This site on an mRNA interferase from the Parcubacteria group asks a binder to cover nonpolar side chains while accommodating the charged ones beside them. Aromatic rings and valines lie among lysine, arginine and acidic residues, on a surface made of loops, strands and helices.

Target sequence: MPHIESYPKKGDIAWCTLNPIKGHEQSGLRPCVVISGSIFNQKTGTAVVCPITSKDKKDFYFRIVVETLTVKGFIMADQIRTVDWKERVIRIDGSVSVSALQKVYGTLSVLFDTV

Starting antibody Fv: VH: QVQLQESGPGLVAPSQSLSITCTVSGFSLTFYGVNWVRQPPGKGLEWLGMISYEGKTFYNSALKSRLSISKDNSKSQVFLKMNSLHTDDTARYYCAREEPLYLEYWGQGTTVTVSS VL: DIVLTQSPASLSASVGETVTITCRASGNIGLLLAWYQQKQGKSPQLLVYYAKMLADGVPSRFSGSGSGTQYSLKINSLQPDDFGSYYCQHLAPPKTFGGGTKLEIK

Backbone model:
Amino acid sequence: MPHIESYPKKGDIAWCTLNPIKGHEQSGLRPCVVISGSIFNQKTGTAVVCPITSKDKKDFYFRIVVETLTVKGFIMADQIRTVDWKERVIRIDGSVSVSALQKVYGTLSVLFDTV
Amino acid sequence: QVQLQESGPGLVAPSQSLSITCTVSGFSLTFYGVNWVRQPPGKGLEWLGMISYEGKTFYNSALKSRLSISKDNSKSQVFLKMNSLHTDDTARYYCAREEPLYLEYWGQGTTVTVSS
Amino acid sequence: DIVLTQSPASLSASVGETVTITCRASGNIGLLLAWYQQKQGKSPQLLVYYAKMLADGVPSRFSGSGSGTQYSLKINSLQPDDFGSYYCQHLAPPKTFGGGTKLEIK
């Protein structure tokens, strides 16, 4: 089974097999940004990720753009998922910039209405 | 390298129309929207409107009847048009890239003088 | 439309002092607020987004705080480069600006 051999690191672009939820949230192999800390990922065998999509989302204003050599789209910070990375992460395909990751955390703070 | 540059007429007579072009580089208008902001001499910033990456437009409520924002993705250009100019429309006009809502990258601005 | 009221409209301070600028919104804006600095003759520069997130390259002596209708920008240990005008902005369309605060040396 082609799975990654070491834990994903914060900011990694991880290709994940995601389970179906419902509605227009689809399963299958999708690029995701790892937003959980590297030590947490290592110790727990899990990672928190945000999927990346190229699809238009009407009336959603929190679009964080990702443009790498192989991945182009928007980070969906409102679709946080916890995954077992040994089971779900097939490969790592570079990482997002520190700036992009900070924008994800900023968006999460607004979504959670934290102080 | 993200850049925005405004190009406008400089001097315009009252009652005429203003057209300003924002030319962008280092990013694609298919992924980012653009905002227009002006600043009259010695006064504060005034938001005029924006165009989203999908082409949806939003306008300052007080100026909506006189404003039109459009773009050409293939030319990397965003256009501001303002009709029925008054001397009060004398200002420095800026375009800025839409981040998720906030404005991180700004052009240098172009001055438009509406003379009576 | 949300109205943003900044105070004070102008402020004089010395290098090394700490200042606070406030921005009051006419309704709850849910942390959707940014702060910009503008030096004379220059374009505005982003300092803070989403009320408290520091923009890339901005020194840590700047900080934003607040929630609901009340927001503040704090500048610790003023430097000569900090003098200029400061604006808050509501981040949902229509994206109104506050009236500005001019920060002058002395």

Binder residues are labelled HC (heavy chain) or LC (light chain) and numbered sequentially along each chain, without an antibody numbering scheme. All structures and binding effects here are computed predictions, not measurements. Each variant is made from the best design so far, called the parent, and compared with it.

## HC Leu101Tyr

For the HC Leu101Tyr variant, predicted binding to the target deteriorates. In the parent, this CDR-H3 leucine rests against the target's loop residues Tyr61 and Phe62, a natural pairing of nonpolar surfaces. The variant has no reliably modelled binding mode, so a poor fit for tyrosine's hydroxyl-bearing ring is only a guess. Leucine stays.

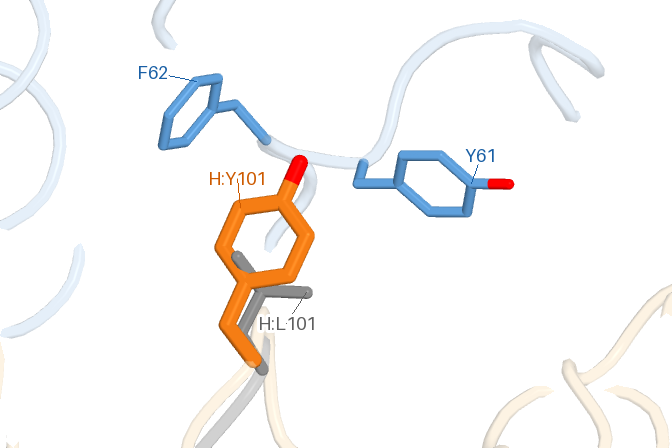
HC Leu101Tyr beside target Tyr61 and Phe62, with the old side chain gray, the new one orange and target residues blue. Throughout, dashed lines are the polar contacts of just the one model drawn; the text counts only contacts that most of the models share.

## HC Tyr53Val

The HC Tyr53Val variant is predicted to bind less tightly than the parent. The CDR-H2 tyrosine lies against target Arg63 and Phe74, both good partners for a flat ring. Valine may be too short to reach them, although the variant cannot be placed on the target with confidence. Tyrosine is kept.

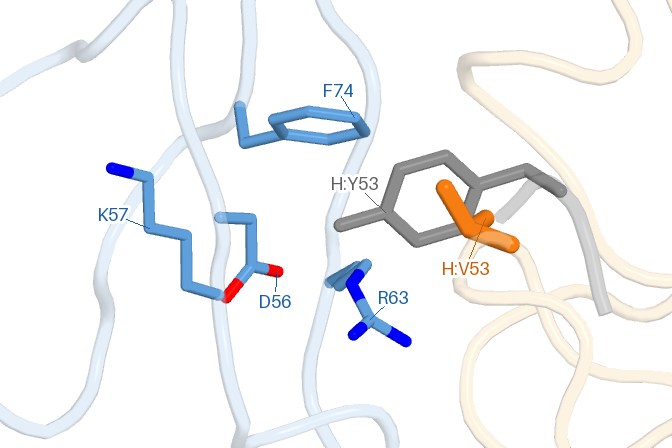
HC Tyr53Val with target Asp56, Lys57, Arg63 and Phe74.

## HC Tyr102Asn

With HC Tyr102Asn, the binder is expected to hold the target more loosely. The parent's CDR-H3 tyrosine only grazes target Lys103, and the variant's contacts are uncertain. So light a contact does not readily explain the loss; a small polar amide may support the binder's loop less well. The replacement is dropped.

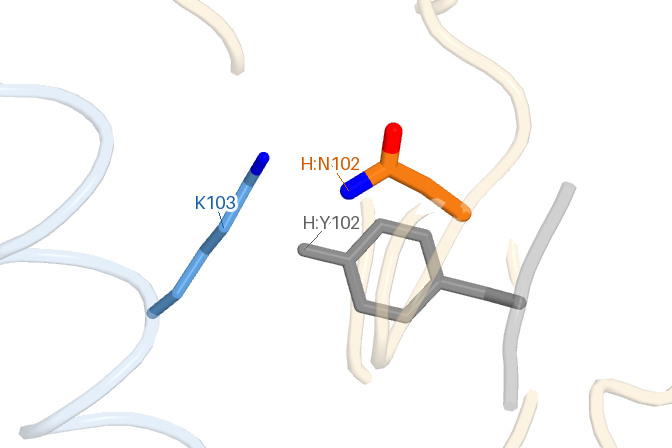
HC Tyr102Asn near target Lys103.

## HC Tyr102Arg

HC Tyr102Arg likely makes a looser binder than the parent, by the prediction. Where tyrosine brushes target Lys103, arginine would bring one positive charge close to another. Repulsion is plausible, but there is no dependable model of this complex to support it. The parent stands.

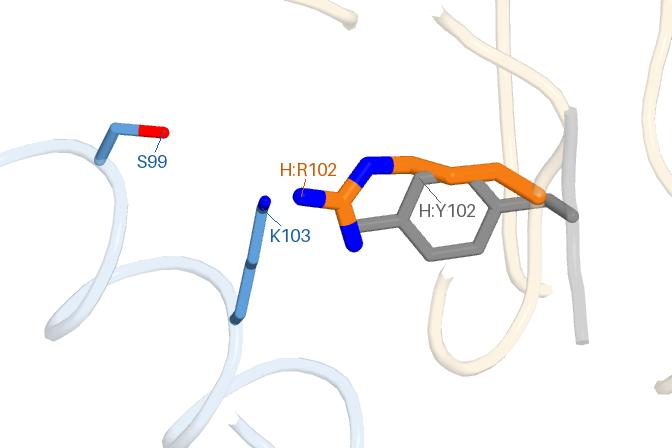
HC Tyr102Arg laid onto the parent's pose, with target Ser99 and Lys103.

## HC Tyr32Arg

For the HC Tyr32Arg variant, computed binding weakens. This CDR-H1 tyrosine covers Val65 on a target strand. A flexible, charged arginine is presumably a poorer cover for that nonpolar side chain, though how the variant sits remains unresolved. Tyrosine stays.

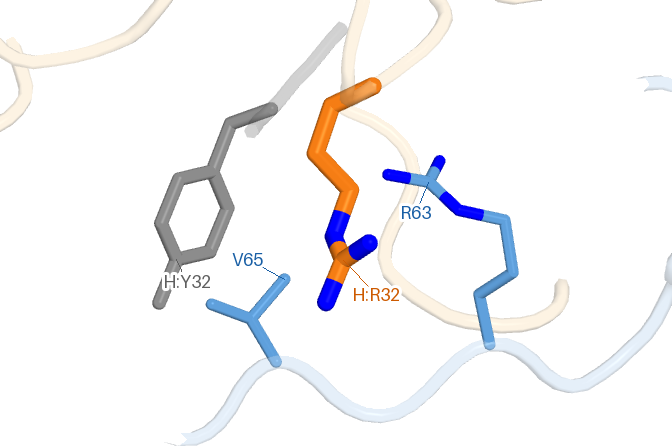
HC Tyr32Arg with target Arg63 and Val65.

## HC Pro100Ser

The HC Pro100Ser variant is predicted to bind more tightly than the parent. Proline in CDR-H3 sits against target Phe62, Arg63 and Ile64 but cannot donate a hydrogen bond, whereas serine forms one with the backbone of target Arg63.

Next door, HC Glu99 now contacts target Val65 and hydrogen-bonds to its backbone, and HC Arg97 no longer crowds the like charge of target Lys103. These wider changes suggest that removing the proline ring lets the loop settle differently. HC Ser100 is carried forward.

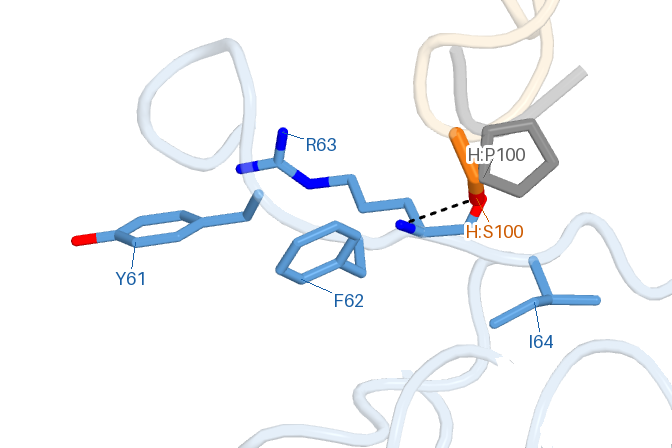
HC Pro100Ser with target Tyr61, Phe62, Arg63 and Ile64.

## HC Phe31Ser

With HC Phe31Ser, modelled binding is looser. The CDR-H1 phenylalanine covers target Val65 and Phe74, which serine scarcely reaches, and a hydrogen bond from HC Tyr53 to target Asp56 also disappears. Uncovering this hydrophobic patch is the likely cost, and phenylalanine is retained.

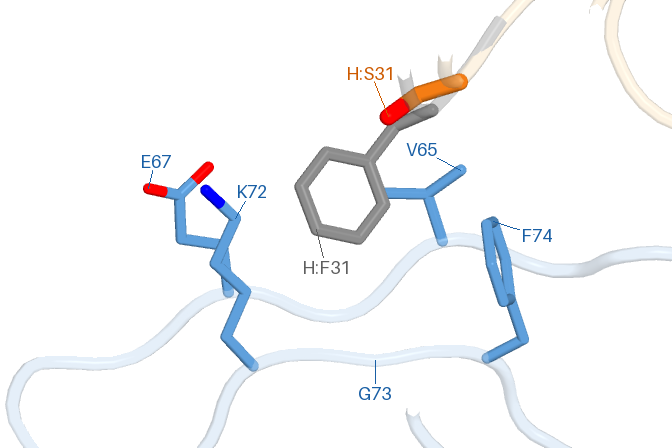
HC Phe31Ser with target Val65, Glu67, Lys72, Gly73 and Phe74.

## LC Ala92Lys

LC Ala92Lys is expected to make a tighter binder than the parent. Neither alanine nor lysine holds a consistent target contact at this CDR-L3 position. The one new contact is on the other chain, where HC Tyr102 settles against target Lys103. The effect may be indirect, and the contacts do not show how it arises. The new parent carries LC Lys92 along with HC Ser100.

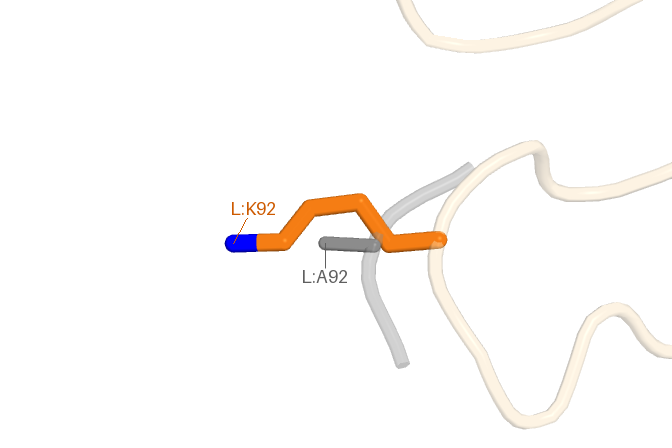
LC Ala92Lys, with no target residue close enough to be drawn.

## HC Tyr53Phe

For the HC Tyr53Phe variant, predicted binding is essentially unchanged. Removing the hydroxyl gives up hydrogen bonds to target Asp56 and Arg63, while the ring still lies against target Arg63 and Phe74. Together with the valine result, this suggests that the ring matters more than the hydrogen bonds, which at a protein surface compete with water. The parent keeps tyrosine.

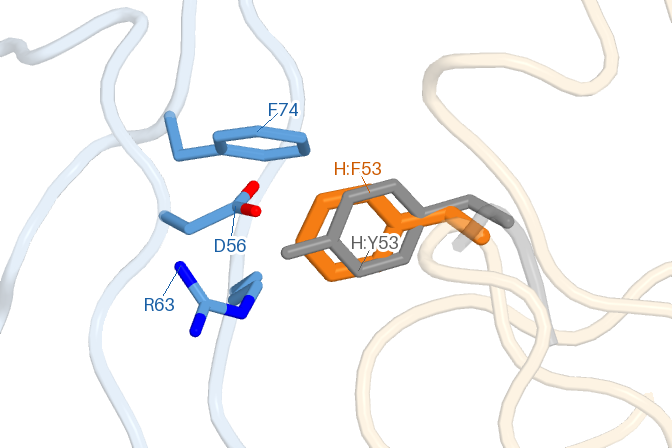
HC Tyr53Phe with target Asp56, Arg63 and Phe74.

## HC Leu101Phe

The HC Leu101Phe variant is computed to bind about as tightly as the parent. Phenylalanine meets target Tyr61 and Phe62 as leucine does, but HC Ser100 loses contact with target Phe62 and HC Tyr53 loses its hydrogen bond to target Asp56.

A ring appears to fit here, so the earlier trouble with tyrosine may lie in its hydroxyl, though the two variants have different parents. Leucine stays.

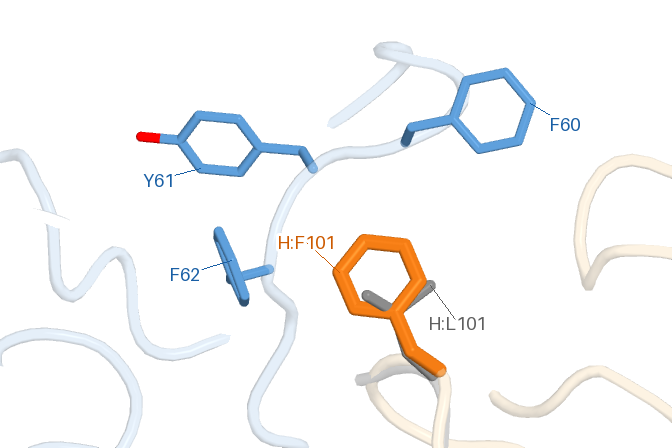
HC Leu101Phe with target Phe60, Tyr61 and Phe62.

## HC Tyr32Ile

With HC Tyr32Ile, the binder is predicted to bind far more loosely. Isoleucine still touches target Val65, but neighbouring HC Phe31 no longer does, and the hydrogen bond between HC Tyr53 and target Asp56 is lost. Since neither arginine nor isoleucine substitutes for it, the tyrosine may both cover the target and position the binder residues around it. It is retained.

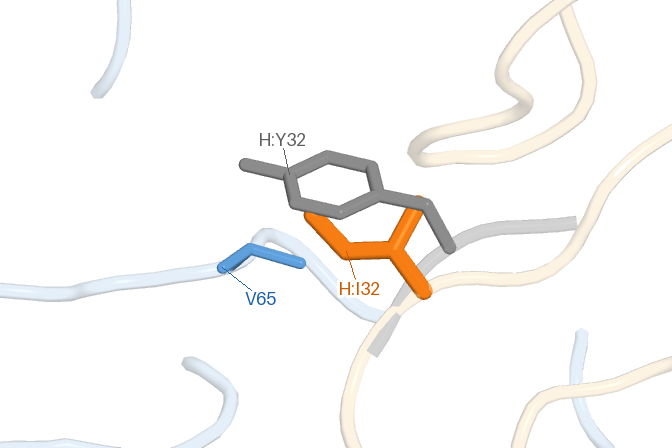
HC Tyr32Ile beside target Val65.

## HC Ser100Asp

HC Ser100Asp is expected to make a looser binder than the parent. Aspartate keeps serine's contact with target Phe62 and its bond to the Arg63 backbone, and adds hydrogen bonds to the target's Phe62 backbone and Thr107.

The contacts alone would suggest a gain. One possible explanation is that stripping water from a carboxylate costs more than these neutral partners repay. Serine stays.

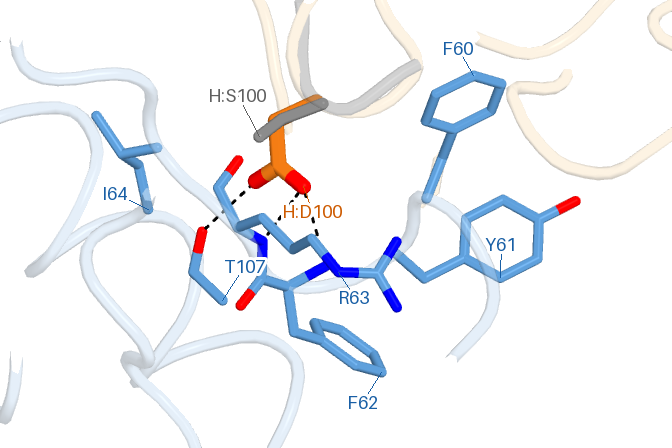
HC Ser100Asp with target Phe60, Tyr61, Phe62, Arg63, Ile64 and Thr107.

## HC Glu99Arg

For the HC Glu99Arg variant, predicted binding deteriorates sharply. The CDR-H3 glutamate forms a salt bridge with target Lys103 and a hydrogen bond to the target's Val65 backbone. Arginine gives up both, pairing instead with target Asp56, bonding to the Arg63 backbone and lying across Arg63, Val65 and Phe74.

HC Tyr53, in turn, loses its hold on target Arg63 and Phe74. The new salt bridge thus seems to come at the price of the old one and of a useful ring contact. Glutamate is kept.

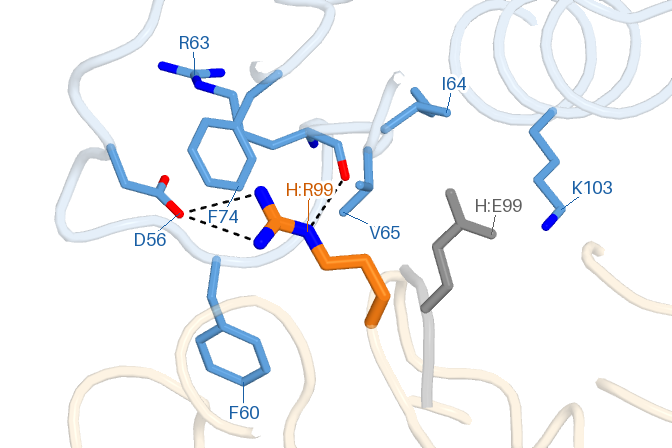
HC Glu99Arg with target residues including Asp56, Arg63, Val65, Phe74 and Lys103.

## HC Tyr102Ile

The HC Tyr102Ile variant is predicted to bind far more tightly than the parent. Both side chains rest against target Lys103, and the only other change is that HC Ser100 loses its hydrogen bond to the target's Arg63 backbone.

These contacts do not account for so large a gain. A compact, branched hydrophobe may suit the lysine's hydrocarbon stem or the shape of CDR-H3, which would also fit the poorer results with asparagine and arginine. HC Ile102 is carried forward.

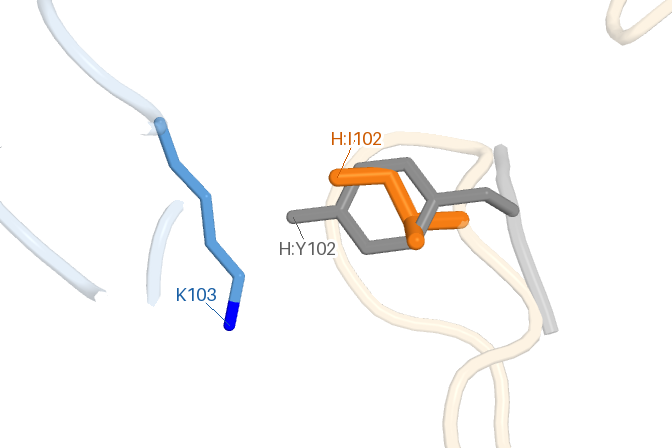
HC Tyr102Ile beside target Lys103.

## HC Phe31Asp

With HC Phe31Asp, computed binding is looser. In this parent, phenylalanine spans target Val65, Glu67 and Phe74. Aspartate trades that packing for a backbone hydrogen bond with target Arg63 and puts a negative charge near target Glu67.

HC Tyr53 also loses its hydrogen bonds to target Asp56 and Arg63 and its contact with Phe74. New contacts with target Phe60, from HC Met50, Tyr53 and Phe58, apparently do not compensate. As with serine, lost hydrophobic cover is the likely cause, perhaps compounded here by repulsion. Phenylalanine stays.

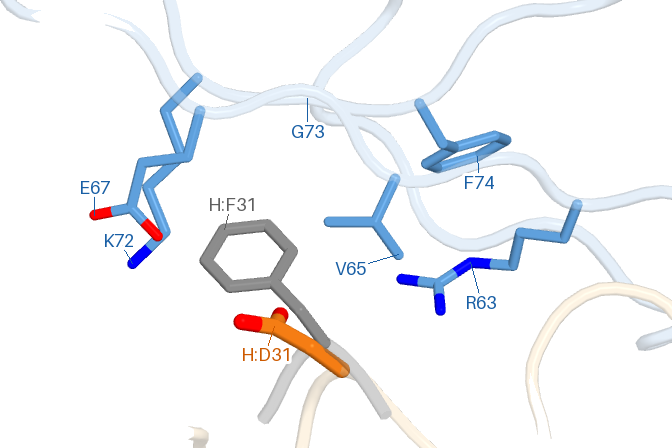
HC Phe31Asp with target Arg63, Val65, Glu67, Lys72, Gly73 and Phe74.

## The resulting design

The best design overall combines HC Pro100Ser, HC Tyr102Ile and LC Ala92Lys. It is predicted to bind far better than the starting Fv, and its interface is modelled with confidence.

Final sequence: VH: QVQLQESGPGLVAPSQSLSITCTVSGFSLTFYGVNWVRQPPGKGLEWLGMISYEGKTFYNSALKSRLSISKDNSKSQVFLKMNSLHTDDTARYYCAREESLILEYWGQGTTVTVSS VL: DIVLTQSPASLSASVGETVTITCRASGNIGLLLAWYQQKQGKSPQLLVYYAKMLADGVPSRFSGSGSGTQYSLKINSLQPDDFGSYYCQHLKPPKTFGGGTKLEIK

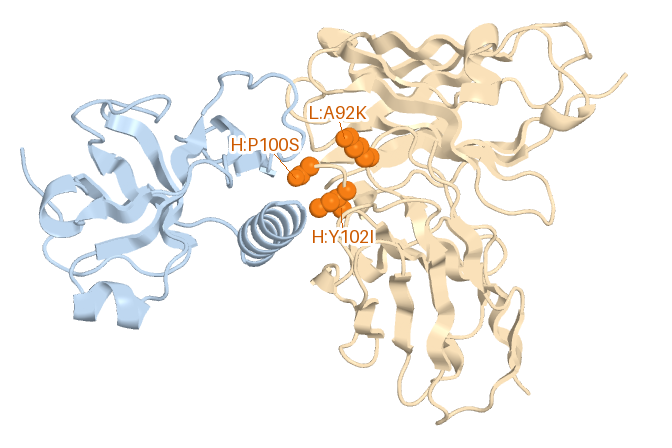
The whole final complex, with the target pale blue, the binder pale orange and side chains that differ from the start as orange spheres.

## What this target wants from a binder

The predictions favor aromatic rings at HC positions 31, 32 and 53, over the target patch formed by Arg63, Val65 and Phe74. The hydroxyl of HC Tyr53 appears dispensable. Against target Tyr61 and Phe62, HC position 101 takes leucine or phenylalanine about equally well.

Around target Lys103, they favor negative charge alongside nonpolar packing: HC Glu99 and Glu104 supply salt bridges, and isoleucine fares best of the residues tried at HC position 102. At HC position 100 they favor small, neutral serine, although its hydrogen bond to the target backbone is absent from the final model.

In that model, LC Leu31, Leu32, Tyr50 and Met53 cover the target's helical surface around Gly106 and Val110, though no variant tests their importance. LC Lys92 reaches target Tyr61, a contact not evident when the lysine is first introduced.

The predictions argue against small polar residues at HC 31, arginine or isoleucine at HC 32, valine at HC 53, arginine at HC 99, proline or aspartate at HC 100, tyrosine at HC 101, and asparagine or arginine at HC 102. Overall, they favor preserving the aromatic cover and the charge pairing with target Lys103 over simply adding hydrogen bonds.